# Nanobody substitutions against a heavy metal-binding domain-containing protein

Target, a heavy metal-binding domain-containing protein from Desulfurobacteriaceae (possibly one domain of it): MILSFGEIPHEHEIVNIAYAFAQQKMKTWFNGELPIDPVMRVVSMLEQQAEQLEANGVKNITIQITHAADEDGEMVVNVWGMGTIVRVKGVEEKKTEDGGRE

Starting nanobody, numbered sequentially: EVQLVESGGGLVQPGGSLTLSCAASGSISIVFRMAWYRQAPGKKRELVAGISLLGATGYMDSVKGRFTISRDNAKNSVYLQMNSLRAEDTAVYYCAAYVRTYPYRYSLRWGQGTLVTVSS

All structures and binding outcomes here are computer predictions, not measurements.

## Trial 1: aspartate in place of Ala56

How does this substitution affect binding? Favourably: predicted binding improves. Ala56, in the binder's CDR2 loop, has no steady partner, while aspartate grazes target Ile65. So light a contact hardly explains the gain, but the variant becomes the incumbent, the best design so far.

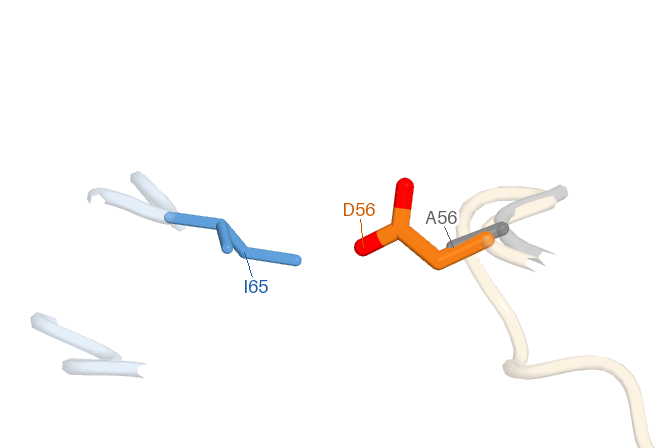
Aspartate (orange) in place of Ala56 (gray), near target Ile65 (blue). These views use one predicted model apiece and draw its polar contacts as dashes; the text goes by what most predictions agree on, which may be fewer bonds.

## Trial 2: tyrosine in place of Phe32, phenylalanine in place of Tyr104

Is this pair an upgrade? No, a large predicted downgrade. In CDR1, Phe32 rests against target Asp37, Val39, Met40 and Val43. Tyrosine keeps only the last two, perhaps because its hydroxyl suits this mostly hydrophobic patch poorly. In CDR3, position 104 moves from target Glu47 to Glu97 and Gly99. The pose shifts, and binder Arg105 replaces Tyr106 against target Ser44 and Glu47.

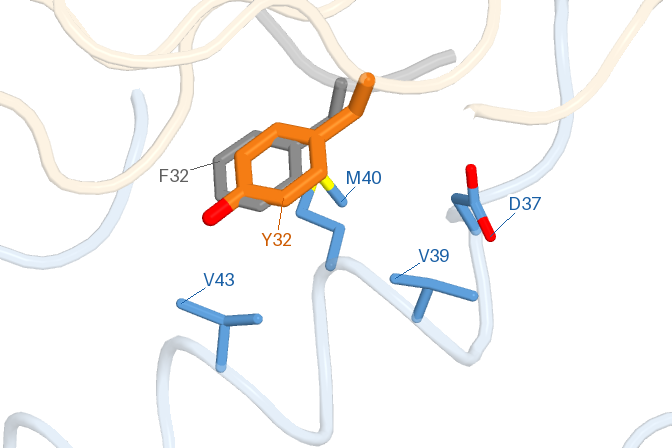
Tyrosine in place of Phe32, with target Asp37, Val39, Met40 and Val43.

## Trial 3: valine in place of Phe32, asparagine in place of Arg33

Do these raise, lower or preserve binding? They lower predicted binding sharply. In the incumbent, Phe32 covers the hydrophobic patch, while Arg33 hydrogen-bonds to target Gln24, Pro35 and Asp37. The variant cannot be placed reliably, so neither substitution can be singled out.

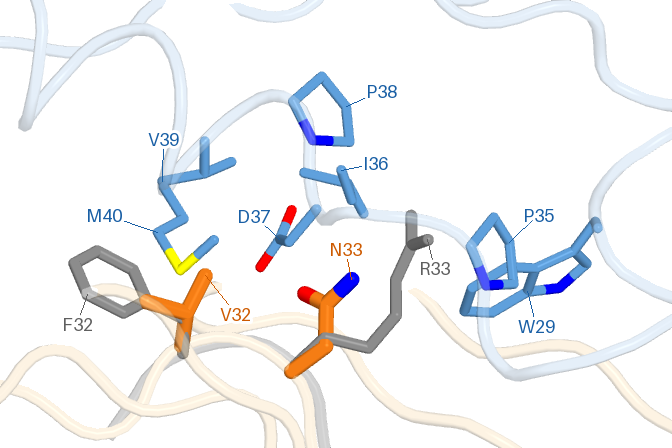
Valine in place of Phe32 and asparagine in place of Arg33, overlaid on the incumbent's pose near target Asp37 and Met40.

## Trial 4: asparagine in place of Tyr98, phenylalanine in place of Tyr104

Should this variant bind worse than the incumbent? No, it is predicted to bind better, and both substitutions are kept. In CDR3, Tyr98 lies along target Leu34 to Ile36 and Met40, making backbone hydrogen bonds. The smaller asparagine sits against target Asp37 and Met40, possibly an easier fit. Phe104 trades tyrosine's faint contact with target Glu47 for Met1. Either change could be responsible.

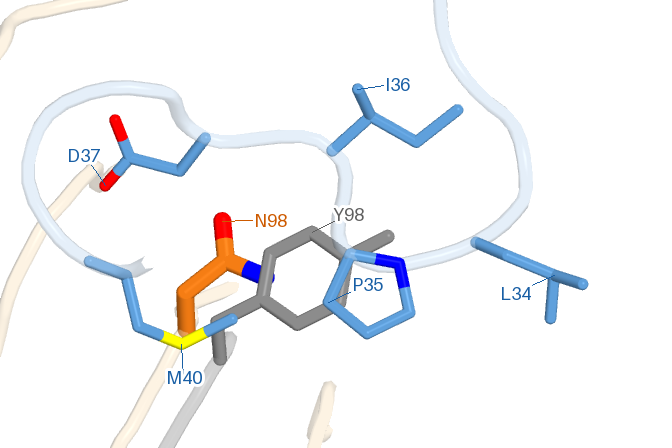
Asparagine in place of Tyr98, with target Leu34 to Asp37 and Met40.

## Trial 5: asparagine in place of Ser52, arginine in place of Leu54

What effect does this CDR2 pair have? An unfavourable one: predicted binding suffers badly. Ser52 meets target Trp29, and Leu54 meets the strand residues Ile63 and Ile65. No dependable pose emerges. A charge among isoleucines is a plausible cause, as is crowding at position 52.

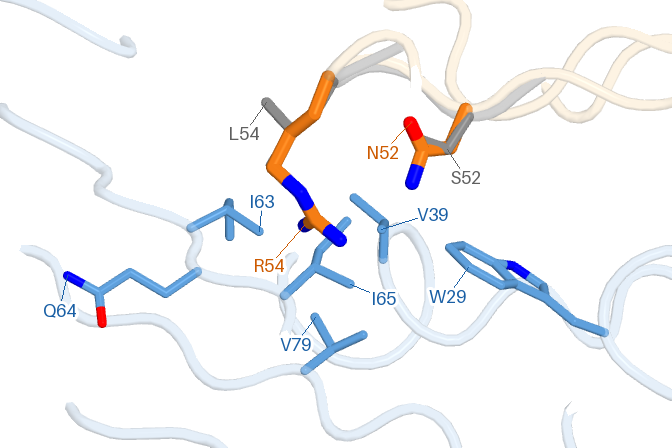
Asparagine in place of Ser52 and arginine in place of Leu54, overlaid on the incumbent's pose near target Trp29, Ile63 and Ile65.

## Trial 6: glutamate in place of Asp56, phenylalanine in place of Tyr106

Is this an upgrade? No, a steep downgrade in modelled binding. Glu56 retains target Trp29 and Ile65 and adds a hydrogen bond to His67. In CDR3, Phe106 still touches target Met40 and Ser44 but lacks the hydroxyl that bonds to Glu47. That loss is the likelier cause, though it is not tested alone.

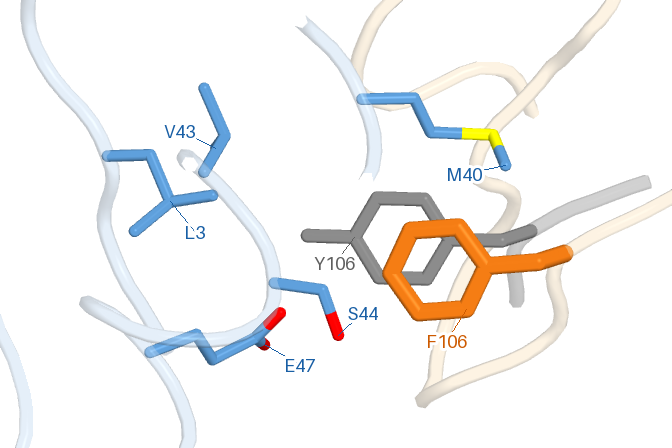
Phenylalanine in place of Tyr106, with target Met40, Ser44 and Glu47.

## Trial 7: glycine in place of Arg33, glutamate in place of Asp56

Does binding rise, fall or hold? It is predicted to hold, and the incumbent stays. Gly33 gives up arginine's packing against target Phe30 and Asp37 but keeps its backbone hydrogen bond to Asp37, suggesting that the backbone matters most here. Glu56 keeps aspartate's partners, and as the pose shifts, binder Asn98 gains a hydrogen bond to target Asp37.

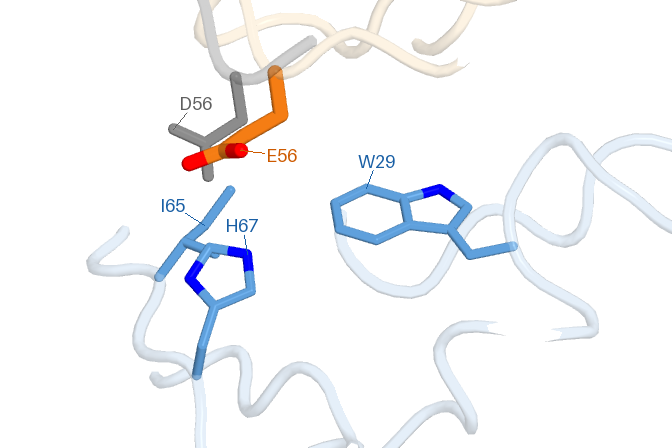
Glutamate in place of Asp56, with target Trp29, Ile65 and His67.

## Trial 8: proline in place of Arg33

Should we expect weaker binding? Yes, the prediction is far worse than the incumbent's. No convincing pose is found. Proline lacks an amide hydrogen and constrains the backbone, so it probably disrupts the bond to target Asp37 that arginine and glycine both make.

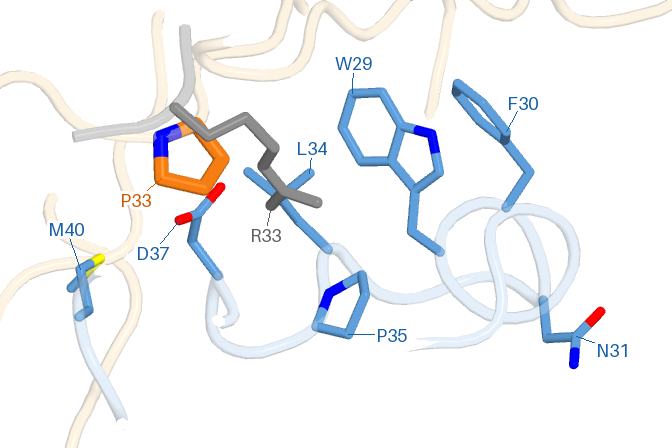
Proline in place of Arg33, with target Trp29, Phe30 and Asp37.

## Trial 9: glycine in place of Phe104

How does this affect binding? Neutrally: predicted binding is about the same, and Phe104 stays. Glycine loses target Met1 and only brushes Glu47. The ring seems dispensable, which hints that Asn98 matters more in trial 4.

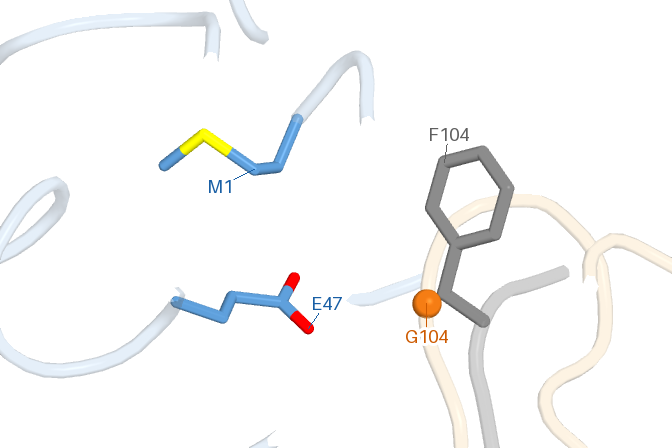
Glycine in place of Phe104, with target Met1 and Glu47.

## Trial 10: arginine in place of Asp56, aspartate in place of Tyr106

Is this pair an upgrade? No, a large computed downgrade. The pose is uncertain, so explanations are tentative. Arginine adds bulk and reverses the charge beside target Trp29 and Ile65. Aspartate removes the ring lying on target Met40 and Ser44, and may repel Glu47.

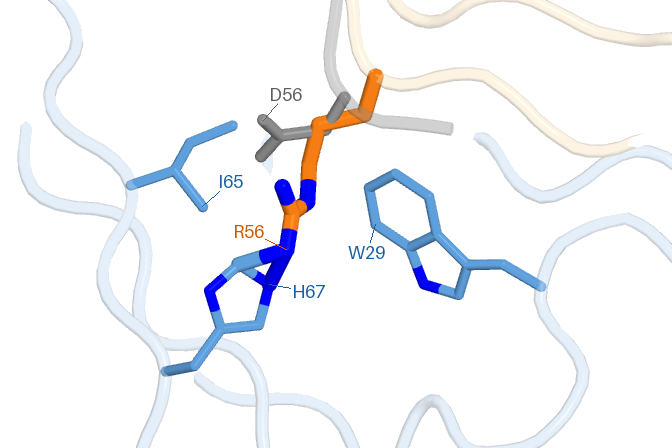
Arginine in place of Asp56, with target Trp29, Ile65 and His67.

## Trial 11: tryptophan in place of Gly50

Does this raise, lower or preserve binding? It preserves predicted binding, and Gly50 stays. This CDR2 glycine scarcely reaches target Phe30, whereas tryptophan covers Met26, Trp29 and Phe30. The pose shifts, bringing binder Arg33 and Tyr37 against target Leu34. The added contacts do not explain why nothing is gained.

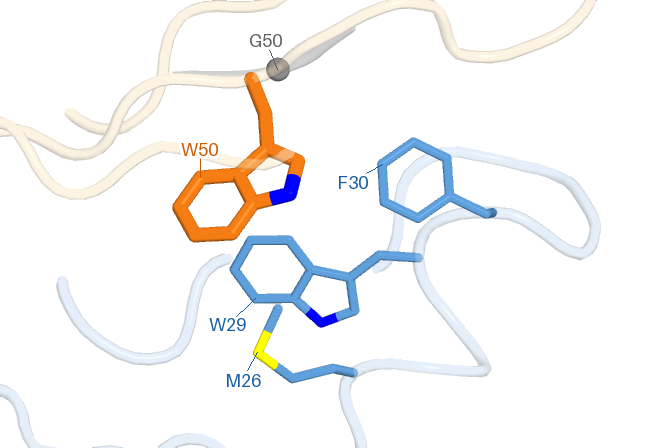
Tryptophan in place of Gly50, with target Met26, Trp29 and Phe30.

## Trial 12: aspartate in place of Gly58, isoleucine in place of Val99

Should this variant bind worse? No, it is expected to bind better, and it becomes the incumbent. In CDR2, Gly58 only skims target Phe30, while aspartate settles against Met26. In CDR3, position 99 grazes target Met40 either way. Elsewhere, binder Tyr37 gains a hydrogen bond to the backbone of target Glu33, and both Tyr37 and Ala96 now meet target Leu34. The benefit may be indirect, and neither substitution can claim it alone.

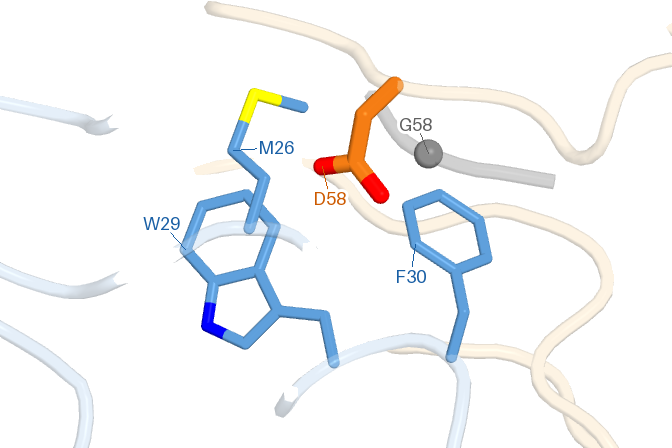
Aspartate in place of Gly58, with target Met26, Trp29 and Phe30.

## Trial 13: lysine in place of Asn98

What is the effect on binding? Unfavourable: modelled binding suffers greatly. Asn98 now hydrogen-bonds to the target backbone at Pro35 and Asp37 and touches Met40. Lysine yields no reliable pose, plausibly because a long, charged chain cannot reproduce a short amide's geometry.

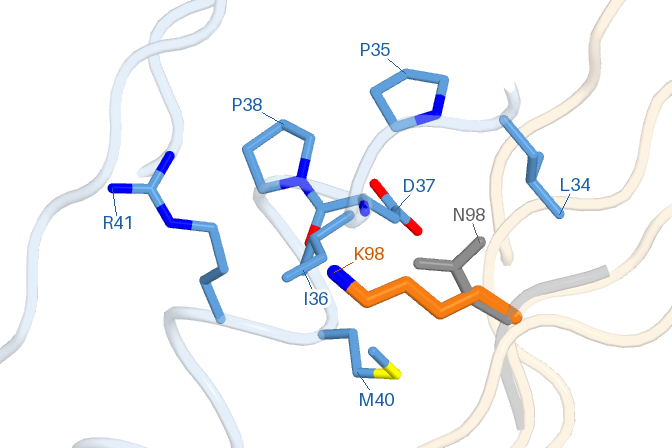
Lysine in place of Asn98, overlaid on the incumbent's pose near target Pro35, Asp37 and Met40.

## Trial 14: valine in place of Arg33, isoleucine in place of Ala96

Is this an upgrade? No, a severe predicted downgrade. Arg33 contacts target Trp29 and Asp37, and Ala96 in CDR3 touches target Leu34. The variant's placement is unclear. Since glycine is tolerated at 33 in trial 7, losing arginine seems an insufficient reason; branched side chains may crowd either site.

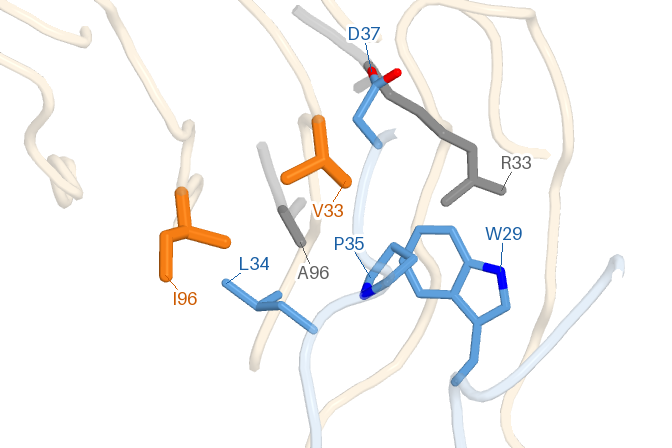
Valine in place of Arg33 and isoleucine in place of Ala96, with target Trp29, Leu34 and Asp37.

## Trial 15: arginine in place of Asn98, tyrosine in place of Arg100

Does binding rise, fall or hold? It is predicted to fall steeply. No trustworthy pose results. Arginine may be too long for Asn98's site. Tyrosine cannot form Arg100's salt bridge to target Glu47, and may also forfeit its contacts with target Met1 and Leu3.

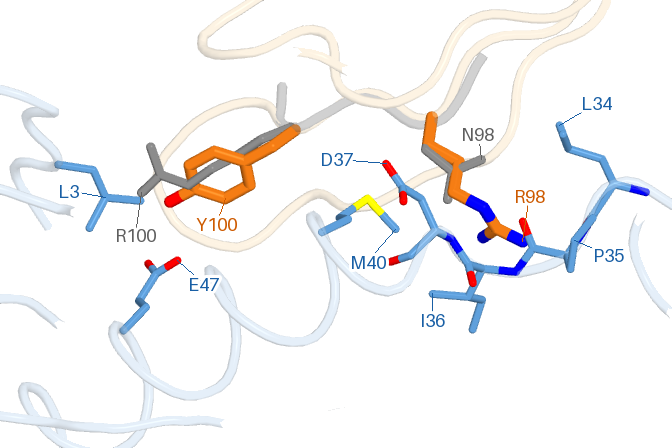
Arginine in place of Asn98 and tyrosine in place of Arg100, overlaid on the incumbent's pose near target Leu3, Asp37 and Glu47.

## Trial 16: arginine in place of Leu54, asparagine in place of Tyr106

Should this bind worse than the incumbent? Yes, far worse by prediction. The variant finds no settled pose. It removes both the leucine against target Ile63 and Ile65 and the tyrosine spanning target Met40, Ser44 and Glu47. Either loss might suffice.

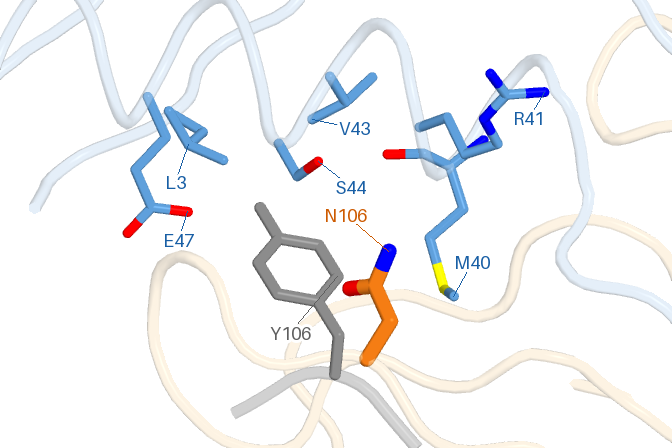
Asparagine in place of Tyr106, overlaid on the incumbent's pose near target Met40, Ser44 and Glu47.

## Trial 17: isoleucine in place of Phe32

How does this affect binding? Very unfavourably: predicted binding drops sharply. Phe32 lies on target Val39, Met40 and Val43, and with isoleucine the pose is unresolved. Hydrophobicity alone seems insufficient, and the patch probably needs the ring's shape and reach.

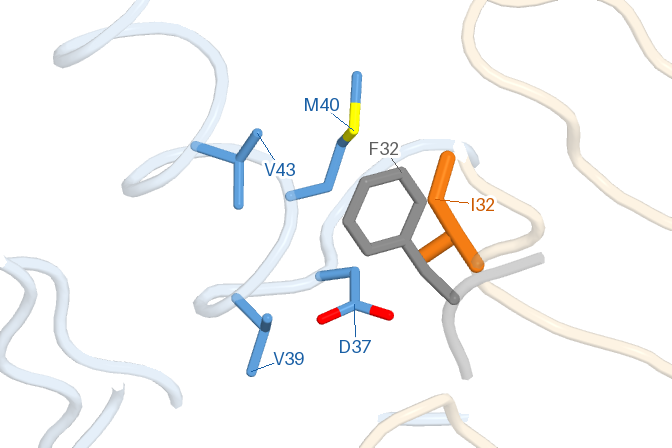
Isoleucine in place of Phe32, with target Val39, Met40 and Val43.

## The final design

The variant from trial 12 is the best overall. It carries Asp56, Asp58, Asn98, Ile99 and Phe104, has a confidently modelled interface, and is predicted to bind far better than the start.

Final sequence: EVQLVESGGGLVQPGGSLTLSCAASGSISIVFRMAWYRQAPGKKRELVAGISLLGDTDYMDSVKGRFTISRDNAKNSVYLQMNSLRAEDTAVYYCAANIRTYPFRYSLRWGQGTLVTVSS

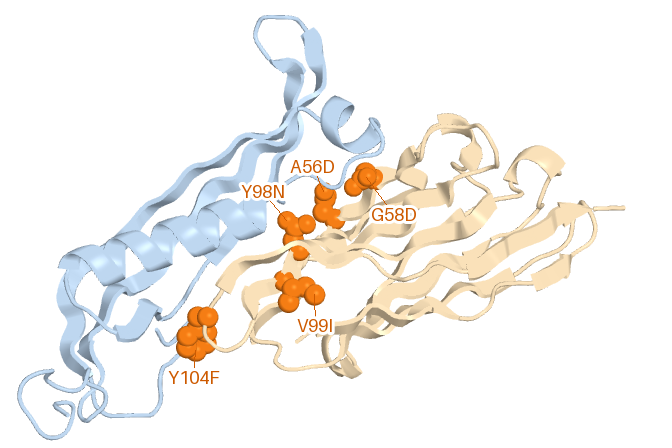
The final complex, with the target pale blue, the binder pale orange and the substituted side chains as orange spheres.

## What this target wants from a binder

Along the target helix from Val39 to Glu47, the predictions favor phenylalanine at binder position 32 for the hydrophobic patch, with Tyr106 and Arg100 offering a hydroxyl and a positive charge to target Glu47. On the target's strand, they favor hydrophobic Leu54 against Ile63 and Ile65, with binder Asp56 nearby, hydrogen-bonded to target His67 in the final model.

The target loop from Glu33 to Asp37 appears to reward backbone hydrogen bonds and a close fit. The binder supplies these through a short amide at 98, an available backbone at 33, framework Tyr37 and a small Ala96.

The predictions disfavor isoleucine at 32, proline at 33 and lysine at 98, each tested alone. Paired substitutions also caution against arginine at 54 or 98 and against replacing Tyr106. Large rings at 50 and 104 add contacts but no clear predicted benefit.